Mutating a nanobody against a DUF4926 domain protein

The starting design is a 119-residue nanobody (VHH) modelled against a DUF4926 domain-containing protein from Cytophagaceae. It lies across the target's strands and a neighbouring helix, using its framework as well as its CDR loops. Every structure and outcome described here is predicted by computer, and none has been measured.

Target sequence: MKIPLYKQVALLKDYPEEGLRAGDVVTTVEFLESPTPGVPNGYYVEAFDALGKTIAVFIVYETDIEALTHKDVLTRRTLETA

Starting nanobody: EVQLLESGGGEVQPGGSLRLSCAASGFTLSTYSMSWYRQAPGKQREWVSHIRRNGRTFYAESVKGRFTISRDNAKNTLYLQMSSLRAEDTAVYYCARYDDATLDPDAVWGQGTLVTVKP

Predicted starting complex, target first:
């Protein structure tokens, strides 16, 4: 398990069904160990909007997220939703 | 072979209720995690709710307290009980299967059922 649970991480790819893009920040909520060689471990993650409301809960590969650092700053991105 | 078939959509008045069903065939529903999504005309698809294999449930804030995801393993069917419906709930609703045990990236999608909440 590379990343602790309940930590904010950046997405490294787009998740269009969840309305999210690479660079968006999500929170780790559960670790999923891969049973299959060649398939990365995964995490359940929770995405929140800027006001703390849940947008989505979904699975990402460990290799498709990365921890935030002190070199990162947050920017505003407006969701394209109904 | 592997299929999801949604049903239960229709027209309702604001404040009304509907129960959507998602009948699974070709696999055992309880061994997968399941989600509901919706897509209003001209809009992007949005996540609505998720149920894990262990039965834990999650909801988008916009539906929390009004919608309930559940499943009946004996009938191999996923449900979405919708109440206090609003005009903004008008959409085609889709169920989706995800494999959180093997981490297979391929979701299986249903064809959708239309819910129309009259203005």
């Amino acid at each position: 398990m590379k990343i602790p649970l309940y930590k904010q991480v950046a997405l490294l790819k787009d998740y269009p069904e969840e309305g999210l893009r690479a660079g968006d920040v999500v929170t780790t909520v559960e670790f999923l160990e891969s049973p299959t060689p060649g398939v990365p471990n995964g995490y359940y993650v929770e995405a929140f909007d800027a006001l703390g409301k849940t947008i989505a809960v979904f699975i990402v590969y460990e290799t498709d997220i990365e921890a935030l650092t002190h070199k990162d700053v947050l920017t505003r991105r407006t969701l394209e939703t109904a | 072979e592997v299929q999801l078939l949604e049903s239960g959509g229709g027209e309702v008045q604001p404040g009304g209720s509907l129960r959507l069903s998602c009948a699974a065939s070709g696999f055992t529903l309880s061994t997968y995690s399941m989600s509901w999504y919706r897509q209003a005309p001209g809009k992007q698809r949005e996540w609505v709710s998720h149920i894990r294999r262990n039965g834990r449930t999650f909801y988008a804030e916009s539906v929390k307290g009004r919608f309930t995801i559940s499943r009946d393993n004996a009938k191999n069917t996923l449900y979405l009980q919708m109440s206090s419906l609003r005009a903004e709930d008008t959409a085609v609703y889709y169920c989706a299967r995800y494999d959180d045990a093997t981490l297979d990236p391929d979701a299986v999608w249903g064809q959708g059922t239309l819910v129309t909440v009259k203005p």

Numbering is sequential along each chain and follows no antibody scheme. Binder Ser33, His50, Arg52 and Asp100 gather around target Tyr44, and Arg52 also forms a salt bridge with target Glu30. Binder Trp47, Phe58 and Glu61 lie along target Lys53 to Val57, while framework Tyr37, Arg45 and Trp109 meet the target helix around Glu17. From CDR3, Leu103 reaches target Leu32, Ser34, Asn41 and Tyr61. Each step mutates the binder and is compared with the baseline, the best design so far.

Step 1 is Ala101Lys in CDR3, where the alanine only grazes target Pro35. The variant scores below the baseline and is dropped. It cannot be placed reliably on the target, so contacts offer no explanation.

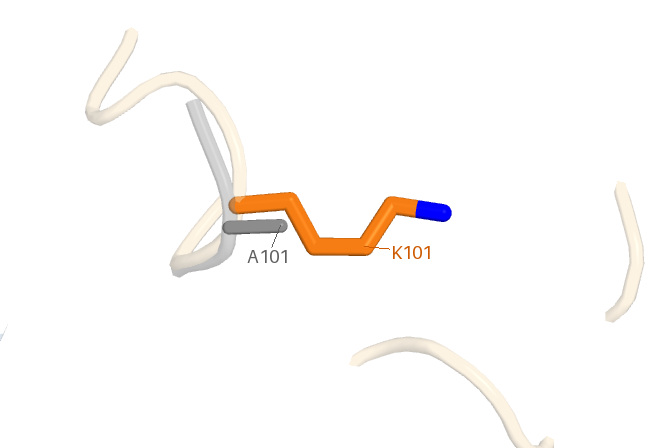
Ala101Lys, with the old side chain gray and the new one orange; target residues, blue in the close-ups, are too distant to be drawn here. Only one of the repeated predictions is pictured each time, with dashes for its possible hydrogen bonds; a bond that most other predictions lack is treated as absent in the text.

Step 2, Ser33Gly/Ala101Asp, changes the same alanine along with a CDR1 serine that hydrogen-bonds to target Tyr44. The pair is expected to hurt. No dependable binding mode emerges. Glycine lacks the serine's hydroxyl, but either mutation could be responsible.

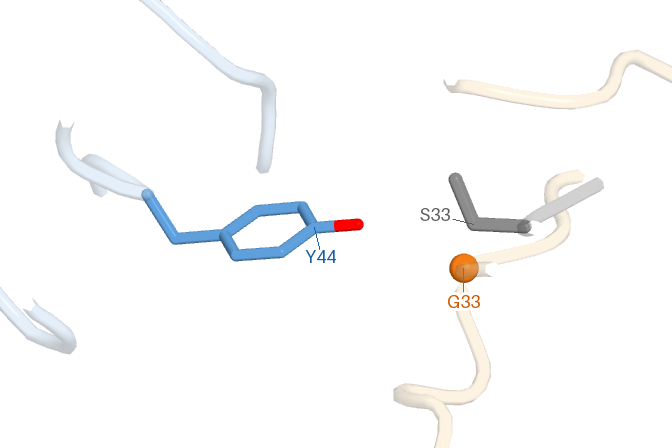
Ser33Gly beside target Tyr44.

In step 3, Asp100Gly replaces a CDR3 residue that hydrogen-bonds to target Tyr44 and rests against both it and Ile59. The modelled interaction gets much weaker, and the binder's placement becomes uncertain. Losing the carboxylate probably costs the hydrogen bond, and glycine may also loosen the loop.

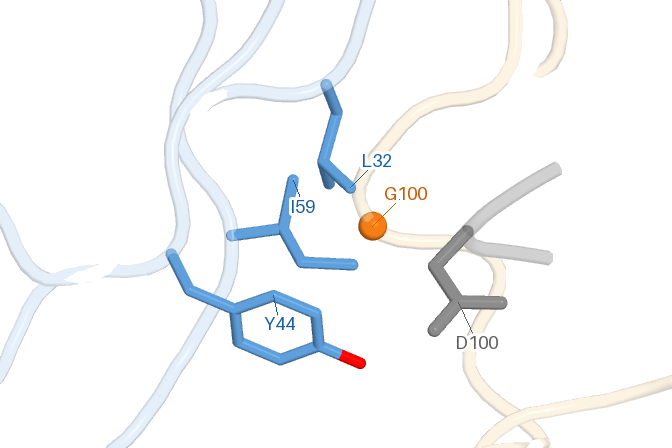
Asp100Gly laid onto the earlier design's pose, with target Leu32, Tyr44 and Ile59.

Step 4 is Arg53Tyr, at a CDR2 position with no consistent target contact. It scores far below the baseline and has no well-defined position on the target. The contacts do not explain this, and a residue without a partner is evidently not always free to change.

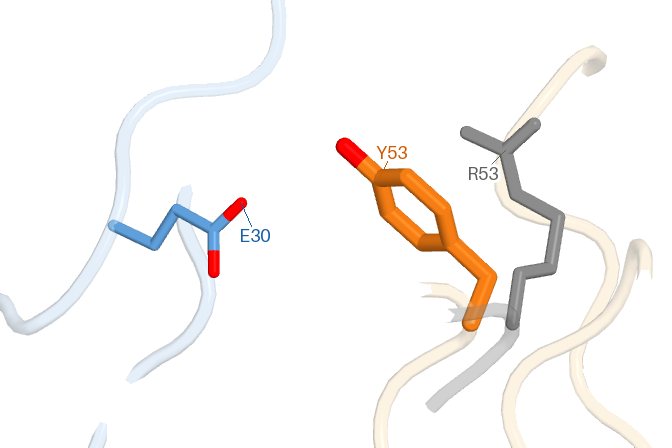
Arg53Tyr with target Glu30.

Step 5 is Leu103Tyr/Pro105Val. Leu103 sits against target Leu32, Ser34 and Asn41, with a backbone hydrogen bond to target Tyr61, which Pro105 just brushes. The combination is expected to hurt badly. The complex is too uncertain to read, and the two mutations cannot be separated here.

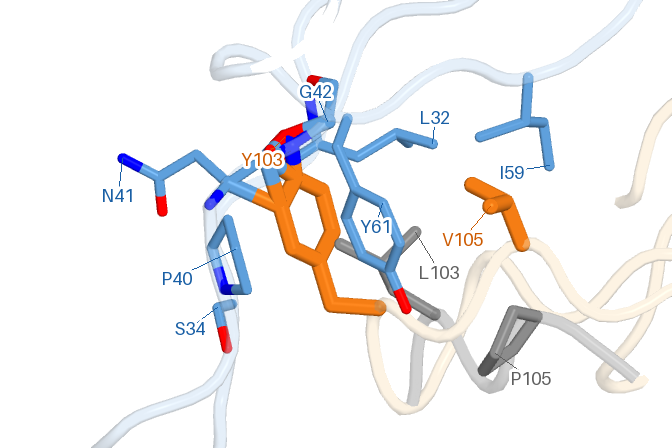
Leu103Tyr/Pro105Val among target Leu32, Ser34, Asn41, Ile59 and Tyr61.

Step 6, Arg52Leu/Asp100Ile, changes the salt-bridge partner of target Glu30 and a hydrogen-bond partner of target Tyr44. The variant scores below the baseline, with no trustworthy placement. Neither hydrocarbon side chain can make those polar interactions, which may account for the loss.

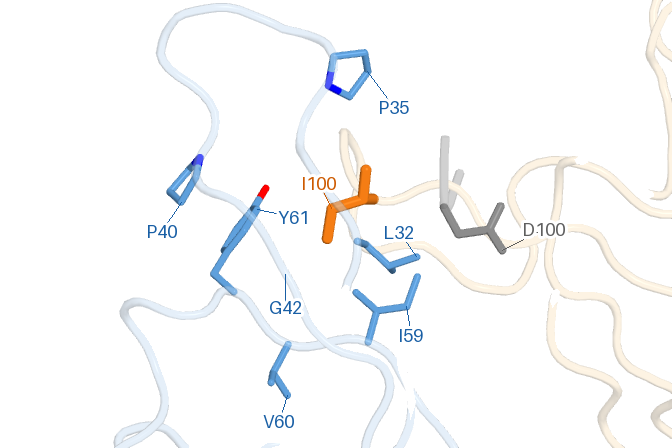
Asp100Ile with nearby target residues, including Leu32, Ile59 and Tyr61.

Step 7 is Thr57Ala in CDR2, where the threonine has no lasting contact with the target. It scores about level with the baseline. Alanine finds no steady partner either, and the starting design remains the baseline.

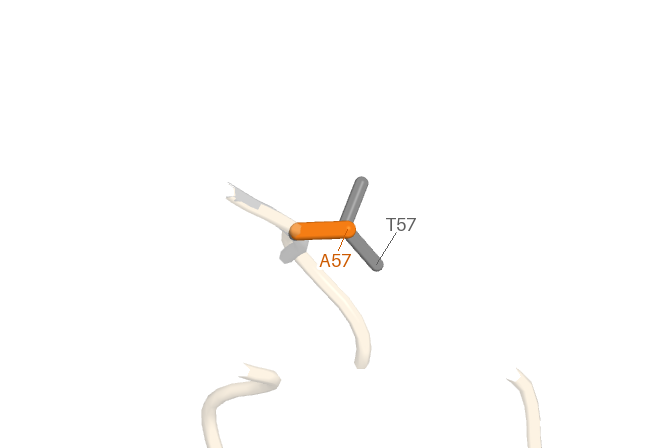
Thr57Ala, with no target residue near enough to draw.

Step 8 is Pro105Leu, replacing the proline that skims target Tyr61. The modelled interaction gets much stronger, and this becomes the baseline. Leu105 lies against target Ile59, Val60 and Tyr61, and binder Leu103 gains contact with target Gly42. The longer nonpolar side chain probably covers a hydrophobic stretch of strand that proline leaves mostly open.

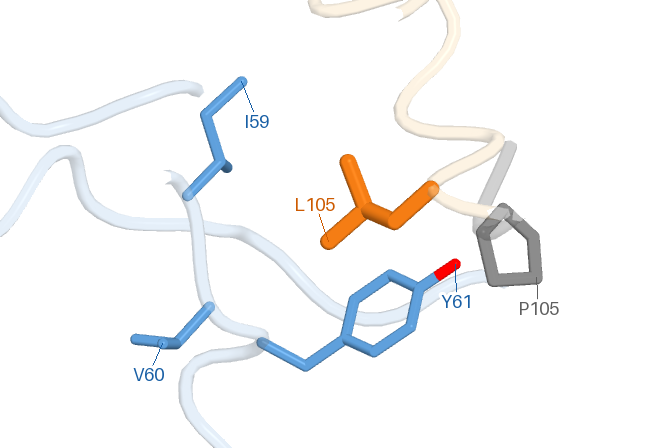
Pro105Leu with target Ile59, Val60 and Tyr61.

In step 9, Asp100Met replaces the aspartate that hydrogen-bonds to target Tyr44 and touches Ile59. This is expected to hurt, so aspartate stays. Methionine contacts target Leu32 and Ile59 but makes no bond to Tyr44. Nearby, the backbone of binder Thr102 gains a hydrogen bond to target Thr36, and binder Leu103 trades contact with target Gly42 for Tyr61. The new contacts apparently do not make up for the lost polar bond.

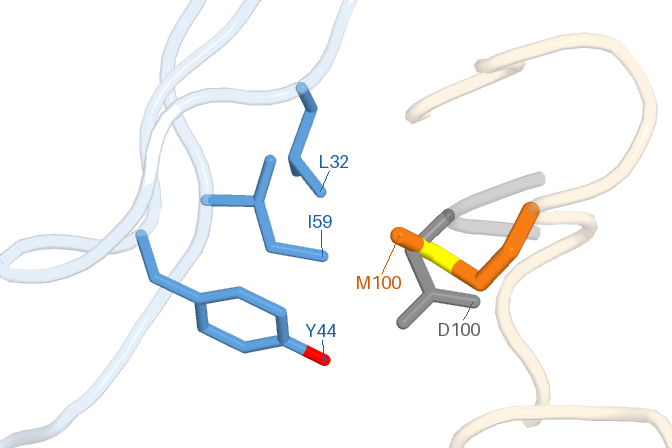
Asp100Met with target Leu32, Tyr44 and Ile59.

Step 10 is Ser33Trp/Ala101Trp. In this baseline the serine only lightly touches target Tyr44 and Ile59, as the alanine does target Pro35. The variant scores far below the baseline and cannot be positioned with confidence. Two large rings may crowd the interface, though neither is tested alone.

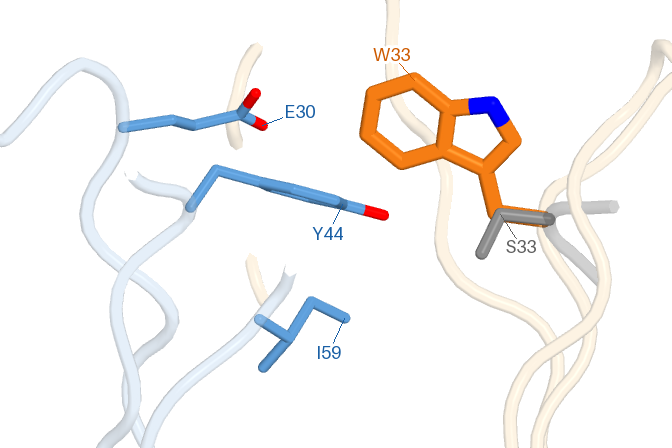
Ser33Trp with target Glu30, Tyr44 and Ile59.

Step 11, Asp100Glu, again changes the aspartate that meets target Tyr44 and Ile59. It is expected to help and is carried forward. Glutamate keeps the hydrogen bond to Tyr44, though not the Ile59 contact. Set beside glycine and methionine, this suggests that the site favors a carboxylate, and the extra methylene may let it approach at a better angle.

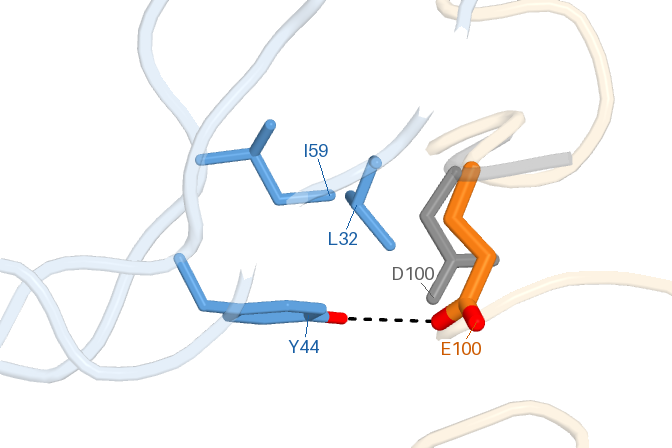
Asp100Glu with target Leu32, Tyr44 and Ile59.

Step 12 is Phe58Trp/Ala101Ile. The CDR2 phenylalanine rests on target Val57, and the alanine is at the edge of target Pro35. The pair scores above the baseline, and both mutations are kept. Trp58 stays on Val57, Ile101 grazes target Glu33 and Pro35, and binder Ser33 regains its hydrogen bond to target Tyr44. More nonpolar surface could explain the gain, but neither mutation can be credited separately.

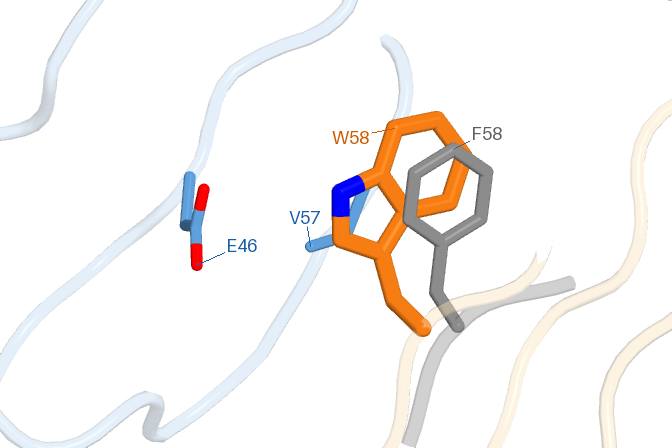
Phe58Trp with target Glu46 and Val57.

In step 13, Ser33Ala removes the hydroxyl that bonds to target Tyr44. The modelled interaction is essentially unchanged, and the baseline keeps serine. Alanine makes only marginal contact with Tyr44, so this hydrogen bond seems to contribute little.

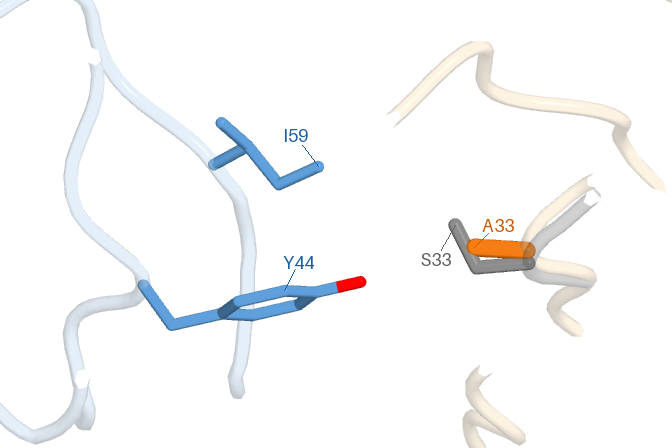
Ser33Ala with target Tyr44 and Ile59.

Step 14 is Leu105Thr, at the leucine that spans target Ile59, Val60 and Tyr61. The modelled interaction gets weaker. Threonine retains only Tyr61, probably because it is too short and polar to cover the rest of the patch.

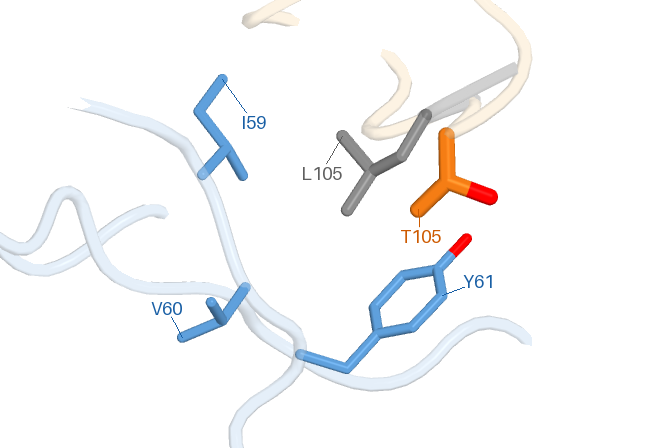
Leu105Thr with target Ile59, Val60 and Tyr61.

Step 15 makes Leu103Tyr on its own, replacing the leucine next to target Leu32, Ser34 and Asn41. It scores far below the baseline. Tyrosine touches target Leu32, Asn41, Gly42, Ile59 and Tyr61 and hydrogen-bonds to the Gly42 backbone, while binder Arg56 gains a salt bridge to target Glu30. However, the Ser34 contact and the backbone hydrogen bond to Tyr61 are gone. The ring may fit only by disturbing the loop, at a cost that the added contacts do not repay.

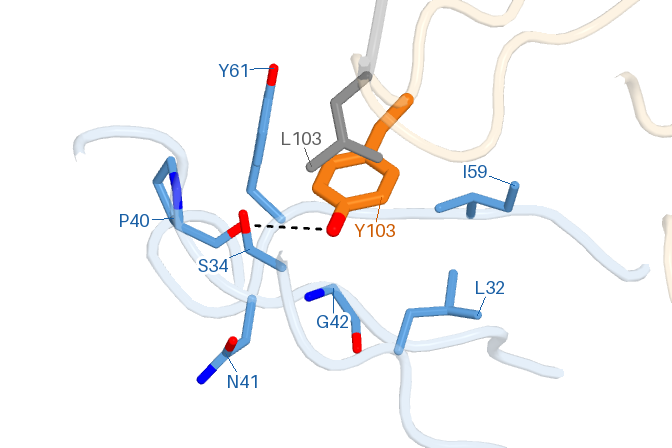
Leu103Tyr with the old binder laid onto the new pose, among target Leu32, Ser34, Asn41, Gly42 and Tyr61.

Step 16 is Arg52Asn/Trp58Leu. The arginine pairs with target Glu30 and leans on Tyr44, and the tryptophan covers target Val57. The change is expected to hurt a great deal, and it leaves no credible model of the complex. Loss of the charge, of the aromatic surface or of both could be the cause.

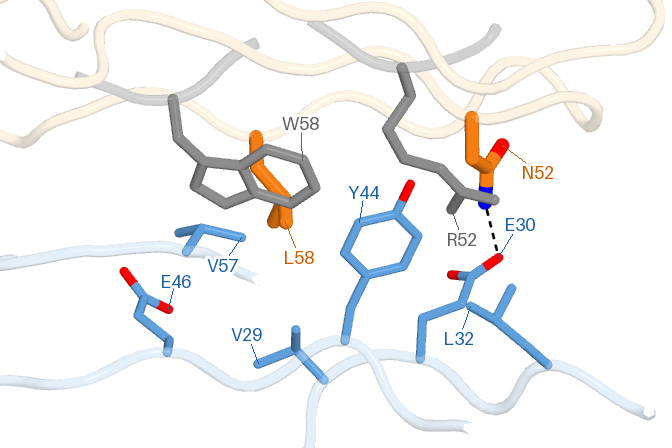
Arg52Asn/Trp58Leu with target residues including Glu30, Tyr44, Glu46 and Val57.

Step 17, Leu105Pro, restores the original residue where leucine meets target Ile59, Val60 and Tyr61. It scores below the baseline. Like threonine, proline reaches only Tyr61, which supports the idea that leucine's advantage comes from covering Ile59 and Val60.

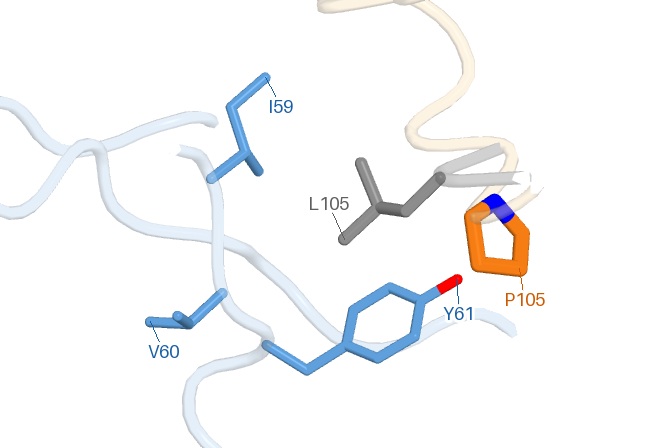
Leu105Pro with target Ile59, Val60 and Tyr61.

Step 18 is Glu100His/Leu103Gly. The glutamate bonds to and lies against target Tyr44, and the leucine contacts target Leu32, Ser34, Asn41 and Tyr61. The modelled interaction gets far weaker, with no reliable placement. Removing the carboxylate and the leucine side chain together probably deprives CDR3 of much of its hold, though each one's share is unknown.

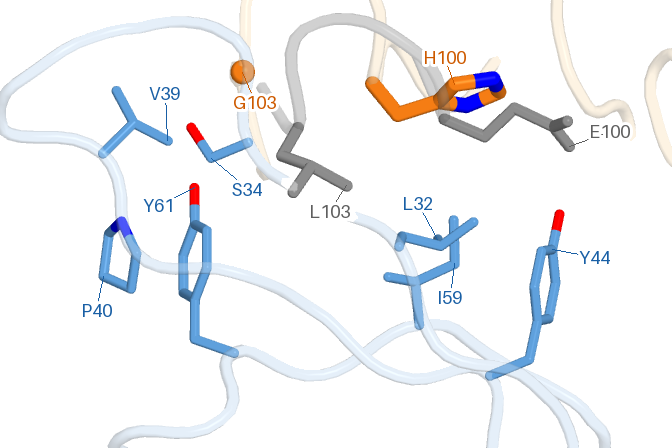
Glu100His/Leu103Gly laid onto the earlier design's pose, with target Leu32, Ser34, Tyr44, Ile59 and Tyr61.

Step 19, Trp58Lys/Leu103Trp, changes that same leucine and the tryptophan on target Val57. The variant scores far below the baseline. Lys58 forms a salt bridge with target Glu46. Trp103 spreads over target Leu32 to Pro35, Val39, Asn41, Gly42 and Tyr61, keeping the backbone hydrogen bond to Tyr61 and adding a bond to the Pro40 backbone. The whole binder shifts: its Tyr37 leaves target Glu17 and Glu18 for Ala56 and Val57, and its Gln39 takes over from its Lys43 against target Ala82. That displacement may outweigh the new contacts, but it cannot be assigned to one mutation.

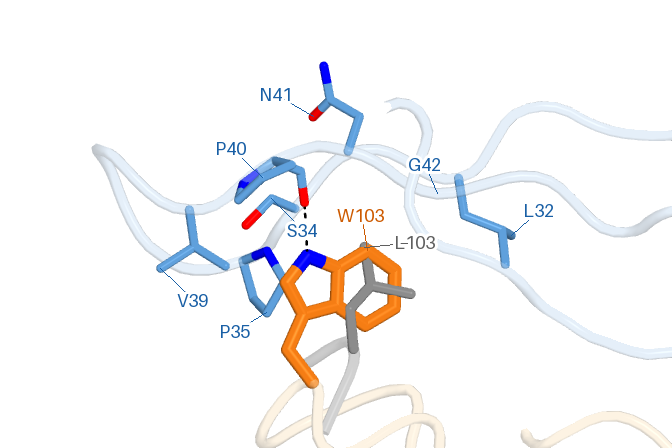
Leu103Trp with target Leu32, Ser34, Pro35 and Val39 to Gly42.

The best design is the baseline from step 12, Phe58Trp/Asp100Glu/Ala101Ile/Pro105Leu. It scores far above the starting design, and its interface is predicted with confidence.

Final nanobody: EVQLLESGGGEVQPGGSLRLSCAASGFTLSTYSMSWYRQAPGKQREWVSHIRRNGRTWYAESVKGRFTISRDNAKNTLYLQMSSLRAEDTAVYYCARYDEITLDLDAVWGQGTLVTVKP

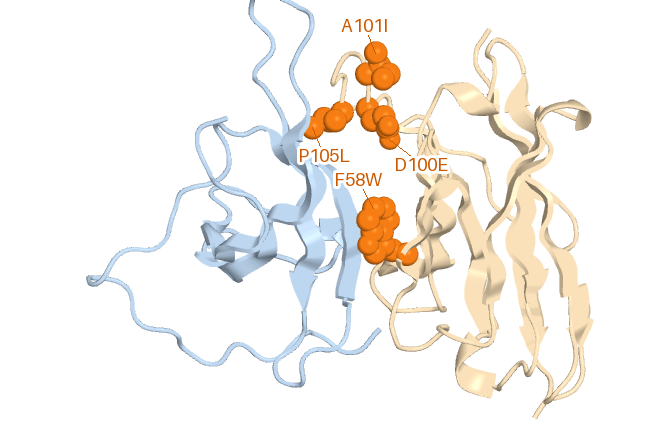
The whole final complex, with the target pale blue, the binder pale orange and the side chains that differ from the start as orange spheres.

The predictions favor a binder that combines polar partners for target Tyr44 with well-sized hydrophobic side chains beside them. Binder position 100 does best with an acid, glutamate ahead of aspartate. Position 105 favors leucine, long enough to cover target Ile59, Val60 and Tyr61, and this gives the largest predicted gain. Position 103 also favors leucine, against target Leu32, Ser34 and Asn41, with its backbone bonded to Tyr61. Trp58, on target Val57, and Ile101 are favored as a pair. Position 33 accepts serine or alanine, and position 57 threonine or alanine.

Binder Arg52, paired with target Glu30, appears worth keeping, although it is only ever changed alongside another residue. The rest of the modelled interface is untested by mutation, including binder His50 on target Tyr44, binder Trp47 and Glu61 along target Lys53 to Val57, and binder Tyr37, Arg45 and Trp109 at the target helix. The predictions argue against removing the acid at binder position 100, shortening 105, putting a large aromatic ring at 103, or introducing lysine at 101 or tyrosine at 53. Variants that add contacts while giving up existing hydrogen bonds repeatedly score below the baseline.